# Reshaping a nanobody interface against NapD

The starting design is a 126-residue nanobody (VHH) that rests its three binding loops, CDR1, CDR2 and CDR3, against a helix and the neighbouring strands of the bacterial chaperone NapD. All complexes here are computer models, and the outcomes drawn from them are predictions rather than measurements.

Target sequence: MPIAGVVILTREEMTSQVLNQLQNVENVTTYGVHKNNNIVAVFEGQTPKELERINDKLINEVPGILGIYPAYVNYEDVEEQND

Starting nanobody: QVQLQESGGGLVMTGGSLRLSCAVSGRTFGGYNYAWFRQAPGKEREFVSGMRQIDGATYSADSVKDRFTISRDKTKNTVYLQMNSLKPEDTAVYYCAAVNPFAFSTTFGEDDVKYWGQGTQVTVSS

Predicted structure:
């Protein structure tokens, strides 16, 4: 089952708003914020295309997201557990 | 919504060089992998070279591996294809592509392409 680790880059003044909205998004879990506007998150889906749909949904529907940057290569190396 | 615009195509003699550019506009340049494909007349479109965004790793088709180099300039949101030692069989329309970053393959297939550019013609004459 594909799981992607991502960094969600936000406008600094909107990071709290983005975090609040992400709590309502199915298959997205946040793990903290670095440098005030880098939200660490995990997307969980059945296929790479489902992960893409989650990415697109967030970009289109959540104001304040500047970009989402996948790091899934690291998760492929260790992927039985993504904390 | 990513928009891709190729430039730099043209006519070149065998053995010559060209550099193709792909200007990327839209919200998330850094959120996709990028690749070049080409389509010669009467043939199916084929992968040429690709770059994985997260680590910058590059992959090229065997037919171009030692002659073509994909690169990027993140400050200009631009992807490049440097083409050296051009041959007549390199004649094709070259397409820039934004590729699904969540695909697990290290090679790039058309099924993983989300956005295509309009293409730029490269013609290599004898």
């Amino acid at each position: 089952m594909p799981i992607a680790g991502v960094v969600i880059l936000t406008r600094e003044e909107m990071t709290s708003q983005v975090l609040n909205q992400l709590q309502n998004v199915e298959n997205v879990t946040t793990y903290g914020v670095h440098k005030n506007n880098n939200i660490v998150a995990v997307f969980e889906g059945q296929t790479p295309k489902e992960l893409e749909r989650i990415n697109d949904k967030l970009i289109n529907e959540v104001p304040g997201i500047l970009g989402i940057y996948p790091a899934y290569v690291n998760y492929e190396d260790v992927e039985e557990q993504n904390d | 919504q990513v928009q891709l615009q190729e430039s730099g195509g043209g006519l070149v003699m065998t053995g010559g060089s060209l550099r193709l550019s792909c200007a990327v506009s839209g919200r998330t340049f850094g959120g996709y992998n990028y690749a070049w494909f080409r389509q010669a007349p009467g043939k199916e479109r084929e992968f040429v070279s690709g770059m994985r965004q997260i680590d910058g790793a590059t992959y090229s088709a065997d037919s171009v591996k030692d002659r073509f180099t994909i690169s990027r300039d993140k400050t200009k949101n631009t992807v490049y294809l440097q083409m050296n030692s051009l041959k007549p069989e390199d004649t094709a329309v070259y397409y820039c592509a934004a590729v699904n970053p969540f695909a697990f393959s290290t090679t790039f297939g058309e099924d993983d392409v989300k956005y295509w550019g309009q293409g730029t013609q490269v013609t290599v004459s004898s």

Numbering runs sequentially along each chain and follows no antibody scheme.

CDR3 supplies the centre of the interface. Its Phe102 sits between the target's helix (Pro48, Leu51, Glu52, Asn55) and strands (Ala4, Phe43, Pro70). Around it, binder residues Asn100, Pro101 and Phe104 touch target Glu52, Pro70 and Pro48, respectively, while binder Lys114 forms a salt bridge with target Asp56. From CDR2, Ile54 lies against target Pro70, Ala71 and Val73. From CDR1, Arg27 hydrogen bonds to the backbone of target Ile65.

Each trial makes one or more replacements in the baseline, meaning the best design so far.

## Trial 1: Arg27Asn and Phe102Tyr

With Arg27Asn and Phe102Tyr, the nanobody scores above the starting design, and both replacements are kept. Binder Tyr102 preserves most of the old ring's packing and adds a hydrogen bond to target Asn55. Binder Asn27 gives up the bond to target Ile65 for backbone-mediated bonds with target Leu66 and Tyr69. Tyrosine plausibly suits a greasy pocket with a polar rim, but either replacement could account for the gain.

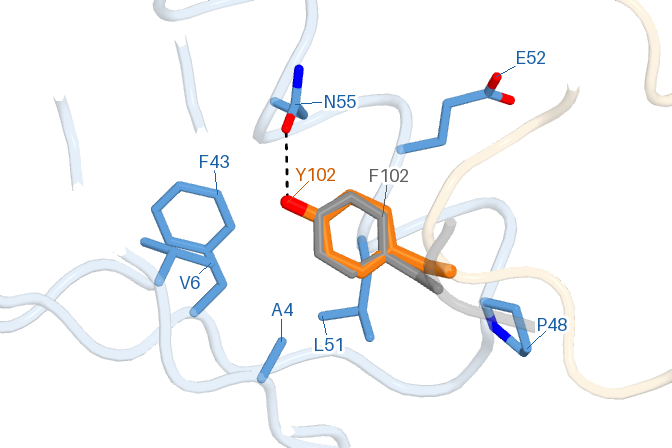
Phe102Tyr, with the old side chain in gray, the new one in orange, and target residues including Phe43, Leu51 and Asn55 in blue. The close-ups each come from a single predicted structure, whose polar contacts are dashed; the description keeps to bonds found in a majority of the models.

## Trial 2: Ile54Trp and Ala103Tyr

Ile54Trp with Ala103Tyr scores about level with the baseline, which stays in place. Binder Trp54 still touches target Pro70 and Tyr72, exchanging Val73 for Ala71, and binder Tyr103 leans on target Pro48, which alanine only grazed. Binder Lys114 gains a salt bridge to target Glu52, but binder Asn27 loses its bond to target Tyr69. The gains and losses may cancel.

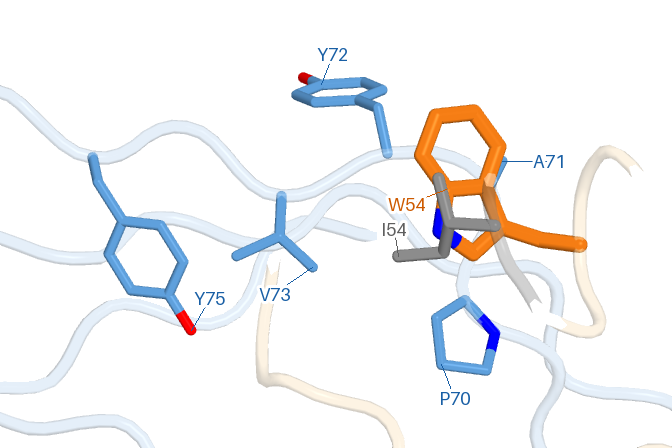
Ile54Trp beside target Pro70, Ala71, Tyr72, Val73 and Tyr75.

## Trial 3: Gly31Trp and Tyr102Asn

Gly31Trp and Tyr102Asn are predicted to destabilize the complex greatly and are discarded. The variant has no reliable pose, so any explanation rests on the old contacts. Asparagine is probably too small and polar to fill the pocket that binder Tyr102 occupies. Tryptophan may also crowd target Ile68, Tyr69 and Pro70, which binder Gly31 just brushes.

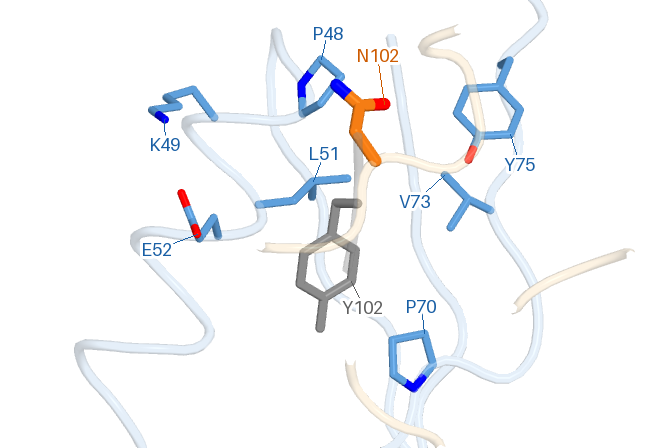
Tyr102Asn, with the variant laid onto the earlier pose, near target Pro48, Leu51, Glu52 and Pro70.

## Trial 4: Ile54Leu

On its own, Ile54Leu scores below the baseline, so isoleucine stays. Binder Leu54 keeps target Tyr72 and picks up Ala71, but lets go of Pro70 and Val73. The two side chains are isomers, which points to shape as the cause: isoleucine branches nearer the backbone and seems to fit this strand better.

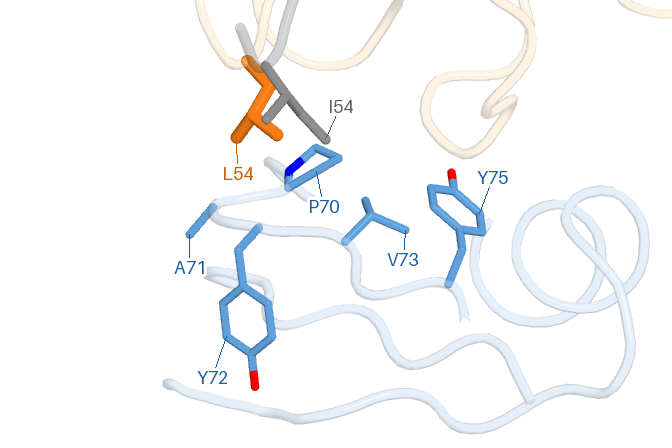
Ile54Leu against target Pro70, Ala71, Tyr72 and Val73.

## Trial 5: Gly30Arg and Gly31Ala

Predicted stability is essentially unchanged by Gly30Arg and Gly31Ala, and neither is retained. Both new side chains rest on target Tyr69, which the glycines hardly reached. Extra contact need not bring a benefit, and here it may be offset by the cost of restraining a long, flexible arginine.

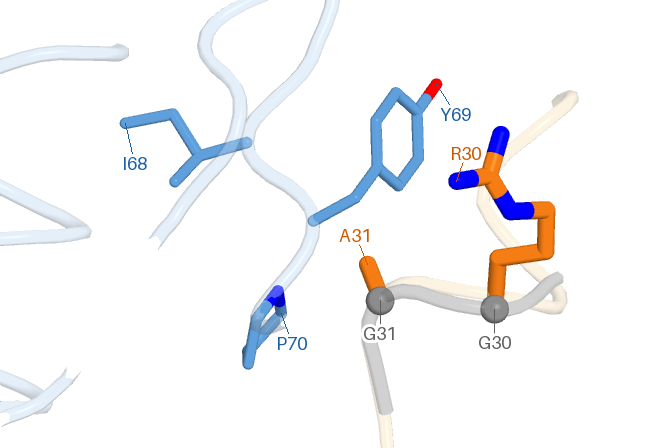
Gly30Arg and Gly31Ala near target Ile68, Tyr69 and Pro70.

## Trial 6: Pro101Met

Pro101Met is predicted to destabilize the complex and is dropped. Binder Pro101 only skims target Pro70, and the variant cannot be placed with confidence, so contacts explain little. Because proline restricts the backbone, it may help present the adjacent Tyr102 to the target.

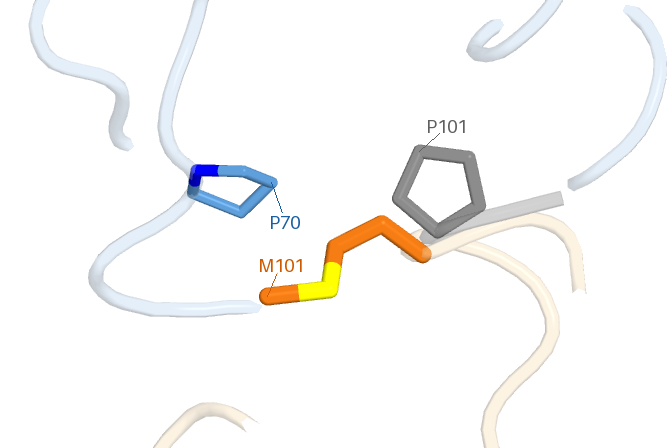
Pro101Met next to target Pro70.

## Trial 7: Asn27Met and Thr28Gln

Together, Asn27Met and Thr28Gln score much like the baseline and are set aside. Binder Met27 loses the hydrogen bonds to target Leu66 and Tyr69. Meanwhile binder Gln28, reaching farther than threonine, contacts target Gly67 and bonds to the backbone of Ile68. One hold on this strand appears to substitute for another.

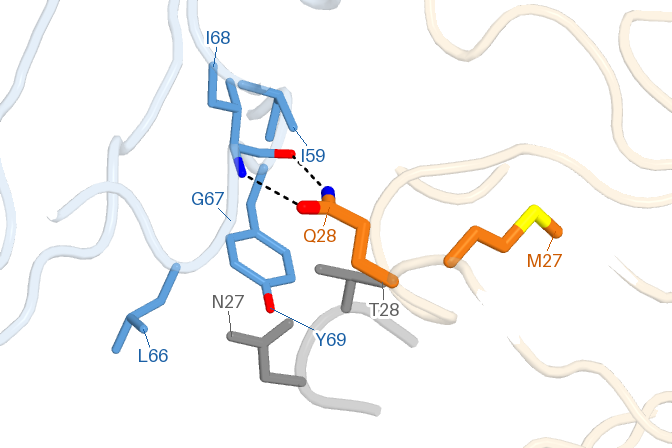
Asn27Met and Thr28Gln along target Leu66, Gly67, Ile68 and Tyr69.

## Trial 8: Thr28Met and Ala103Val

Thr28Met and Ala103Val are predicted to stabilize the complex, and both enter the baseline. Each firms up a glancing contact. Binder Met28 lies on target Gly67, while binder Val103 meets target Pro48 and makes a backbone hydrogen bond to Tyr75. Binder Lys114 also gains a salt bridge with target Glu52, and binder Ile54 trades target Val73 for Ala71. Moderately larger nonpolar side chains may fill gaps here, though their separate contributions are unknown.

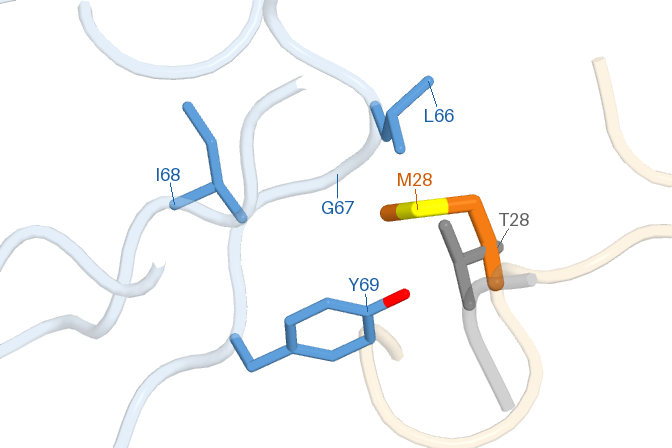
Thr28Met beside target Leu66, Gly67, Ile68 and Tyr69.

## Trial 9: Tyr102Trp and Phe104Ile

The design carrying Tyr102Trp and Phe104Ile scores far below the baseline and goes no further. No dependable pose emerges. In the baseline, binder Tyr102 fills its pocket and bonds to target Asn55 and Tyr75, while binder Phe104 rests on that same Tyr75. Tryptophan may be too bulky for the pocket, but losing the ring at 104 could also matter.

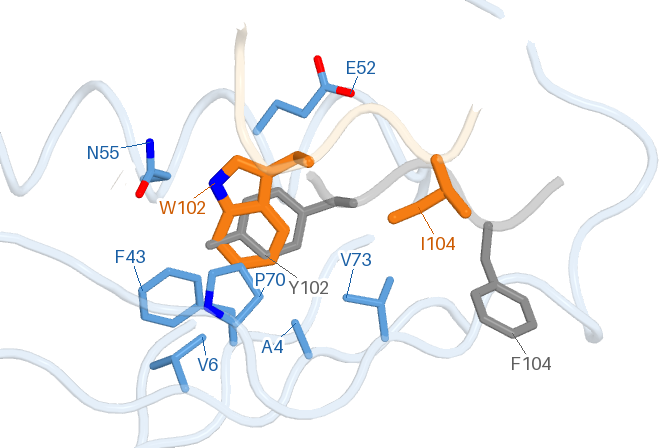
Tyr102Trp and Phe104Ile with target residues including Ala4, Phe43, Asn55, Pro70 and Val73.

## Trial 10: Phe29His

Phe29His scores above the baseline and is carried forward. Binder Phe29 had no lasting contact with the target. Histidine touches target Ile59, hydrogen bonds to the backbone of Leu66, and pairs backbone to backbone with Ile68. Its ring nitrogens offer bonding that phenylalanine lacks, which probably helps seat CDR1 along the strand. Elsewhere, binder Gln53 bonds to the backbone of target Pro70, binder Ile54 regains target Val73, and binder Met28 leaves target Gly67.

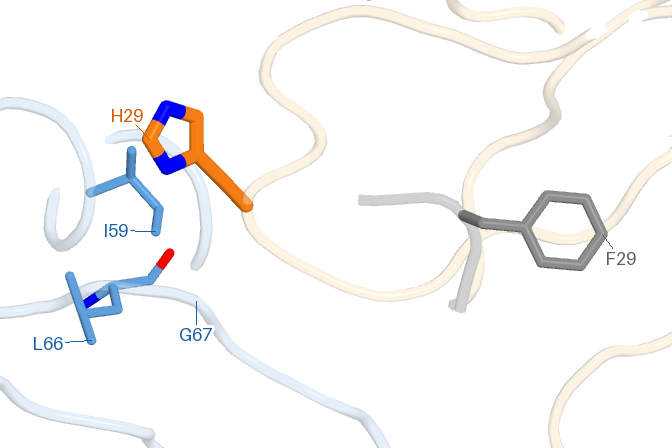
Phe29His, with the old binder laid onto the new pose, near target Ile59, Leu66 and Gly67.

## Trial 11: His29Phe and Tyr102Phe

A large destabilization is predicted for His29Phe with Tyr102Phe, so the baseline stands. Binder position 29 loses its hold on target Ile59, Leu66 and Ile68. Binder Phe102 stays in the pocket but no longer reaches target Val6 or bonds to Asn55. The CDR2 contacts gained in the previous trial also vanish. Both positions remain aromatic, suggesting that polar atoms matter at one or both.

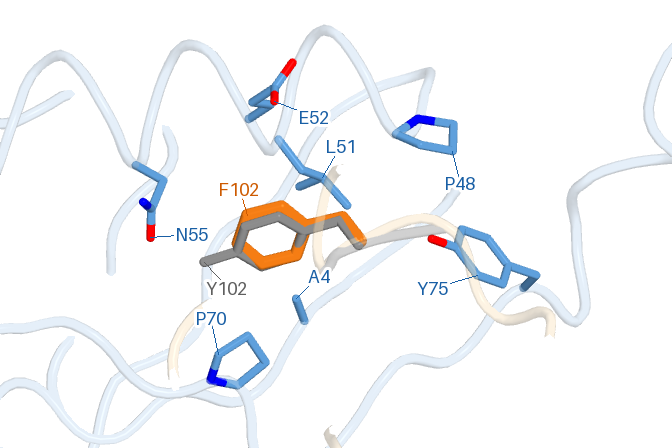
Tyr102Phe among target Ala4, Leu51, Glu52, Asn55, Pro70 and Tyr75.

## Trial 12: Asn100Lys and Thr107Gln

Asn100Lys plus Thr107Gln scores far below the baseline, and both are rejected. The variant's placement is uncertain. Binder Asn100 had bonded to the backbone of target Pro48 and lain against Glu52, whereas binder Thr107 had no consistent contact. That makes position 100 the likelier cause, though unproven: lysine may be too long for the spot, even with a glutamate nearby.

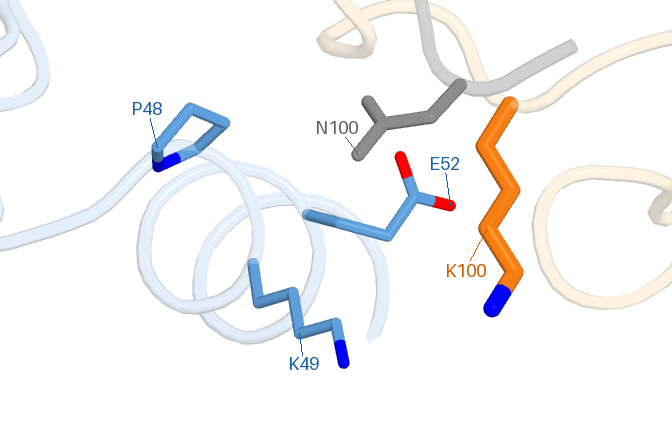
Asn100Lys by target Pro48, Lys49 and Glu52.

## Trial 13: Pro101Asn and Gly109Tyr

Combining Pro101Asn and Gly109Tyr is predicted to destabilize the complex severely, and the baseline is kept. The model yields no trustworthy pose. Binder Pro101 had rested on target Pro70, and binder Gly109 had no regular partner. Proline and glycine both have unusual backbone preferences, so either replacement could distort CDR3.

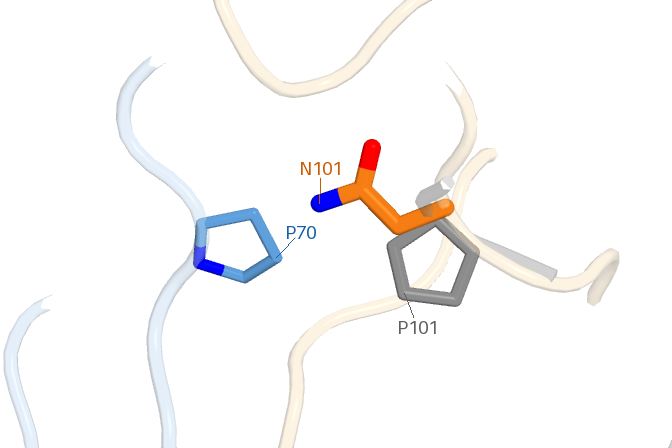
Pro101Asn, with the variant laid onto the earlier pose, beside target Pro70.

## Trial 14: Ile54Phe and Tyr102Leu

After Ile54Phe and Tyr102Leu, the design scores far below the baseline and is abandoned. Binder Leu102 retains target Phe43, Leu51, Glu52 and Asn55, but loses Ala4, Val6, Pro48, Pro70 and the hydrogen bonds. Binder Phe54 holds only target Pro70. The pose shifts, giving CDR3 new contacts with target Glu52, Asn55 and Asp56 while binder His29 comes away. Added contact with the helix apparently cannot make up for losses on the strands.

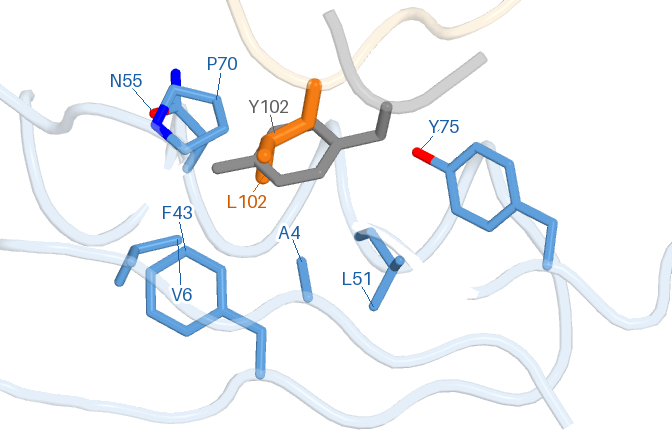
Tyr102Leu amid target Ala4, Val6, Phe43, Leu51, Asn55 and Pro70.

## Trial 15: Glu110Asp

Glu110Asp makes no appreciable difference to predicted stability, and glutamate remains. Neither residue at binder position 110 steadily touches the target. A neutral result fits a replacement that keeps the charge and merely shortens a side chain outside the interface.

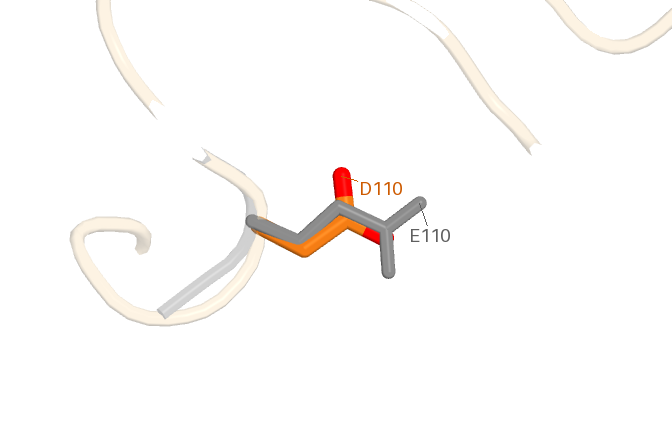
Glu110Asp, with no target residue close enough to be drawn.

## Trial 16: Gly31Val and Phe104Thr

Gly31Val with Phe104Thr scores above the baseline, and the pair is adopted. Binder Val31 settles on target Tyr69, which glycine scarcely touched. Binder Thr104 loses a backbone hydrogen bond to target Tyr75 but still packs there and adds Val73. CDR2 gives up its bond to target Pro70 and its own contact with Val73. Compact, branched side chains may suit these surfaces, but neither replacement can be credited alone, and reaching target Tyr69 brought no net gain in trial 5.

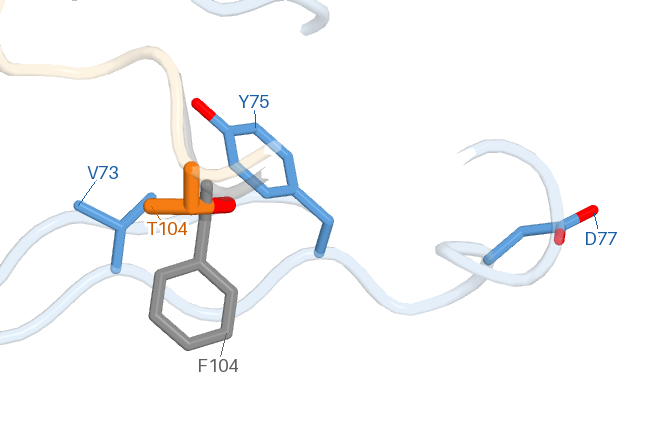
Phe104Thr next to target Val73, Tyr75 and Asp77.

## Trial 17: Pro101Gln and Asp111Asn

Pro101Gln and Asp111Asn are predicted to destabilize the complex, so neither is kept. Binder Gln101 meets target Pro70 more fully than proline did, binder Asn111 preserves a backbone hydrogen bond to target Lys49, and binder Lys114 gains contact with target Glu52. However, binder Ile54 lifts off target Pro70, Ala71 and Tyr72. A change in CDR3 shape may be disturbing CDR2, consistent with a structural role for the proline.

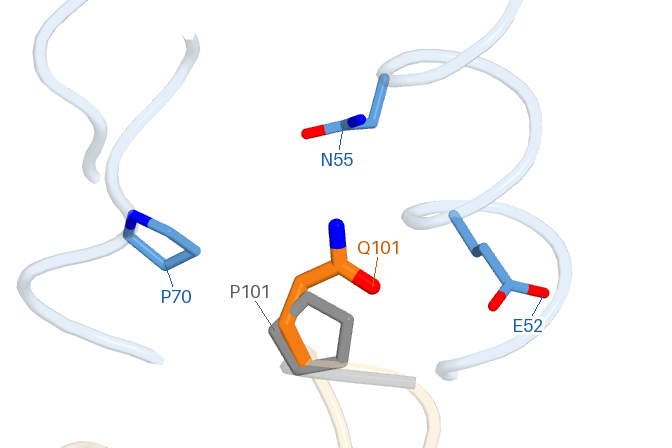
Pro101Gln near target Glu52, Asn55 and Pro70.

## Trial 18: His29Phe

Made alone, His29Phe scores far below the baseline, and histidine stays. Binder Phe29 loses the contact with target Ile59 and the bonds to Leu66 and Ile68, while binder Ile54 slips off target Pro70 and Ala71. This isolates the value of histidine. It also suggests that His29Phe could explain much of the drop in trial 11, leaving the worth of the binder's Tyr102 hydroxyl unsettled.

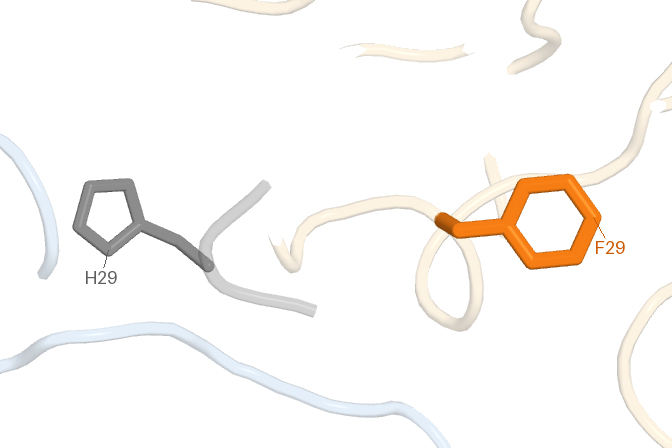
His29Phe, with the old binder laid onto the new pose and no target residue near enough to be drawn.

## The final design

The best design is the baseline from trial 16, which scores far above the start and has a confidently modelled interface. It carries Arg27Asn, Thr28Met, Phe29His, Gly31Val, Phe102Tyr, Ala103Val and Phe104Thr.

Final nanobody: QVQLQESGGGLVMTGGSLRLSCAVSGNMHGVYNYAWFRQAPGKEREFVSGMRQIDGATYSADSVKDRFTISRDKTKNTVYLQMNSLKPEDTAVYYCAAVNPYVTSTTFGEDDVKYWGQGTQVTVSS

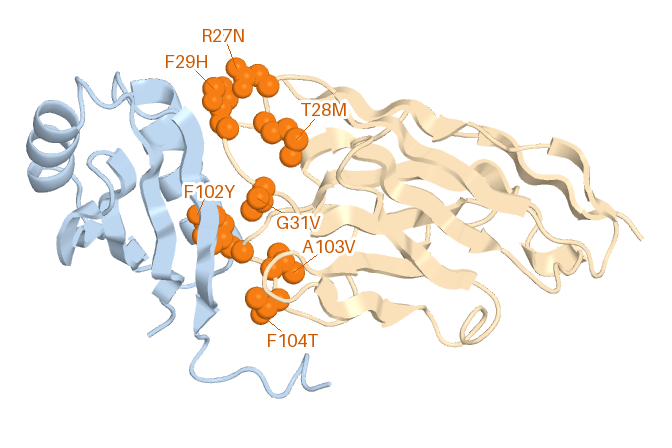
The final complex, with the target in pale blue, the binder in pale orange, and side chains that differ from the start as orange spheres.

## What NapD wants from a binder

The predictions favor two anchors. One is tyrosine at binder position 102, filling the pocket between the target's helix and strands and bonding to target Asn55. The other, best supported by single replacements, is histidine at binder position 29, lying on target Ile59 and bonding to the backbone of Leu66 and Ile68.

Around these, the favored binder has Ile54 on target Pro70 to Tyr72, a short polar Asn100 at the helix, and Pro101, which probably shapes the loop. Its compact Val31, Val103 and Thr104 cover target Tyr69, Pro48, and Val73 with Tyr75, respectively, although each arrived with another replacement. Binder Asp111 and Lys114 add polar links to target Lys49 and Asp56.

In the binder, the predictions argue directly against phenylalanine at 29 and leucine at 54, and consistently against replacing Pro101. Paired replacements also warn against asparagine, leucine or tryptophan at 102 and lysine at 100. Overall, they favor side chains that keep all three loops seated together over ones that simply add bulk.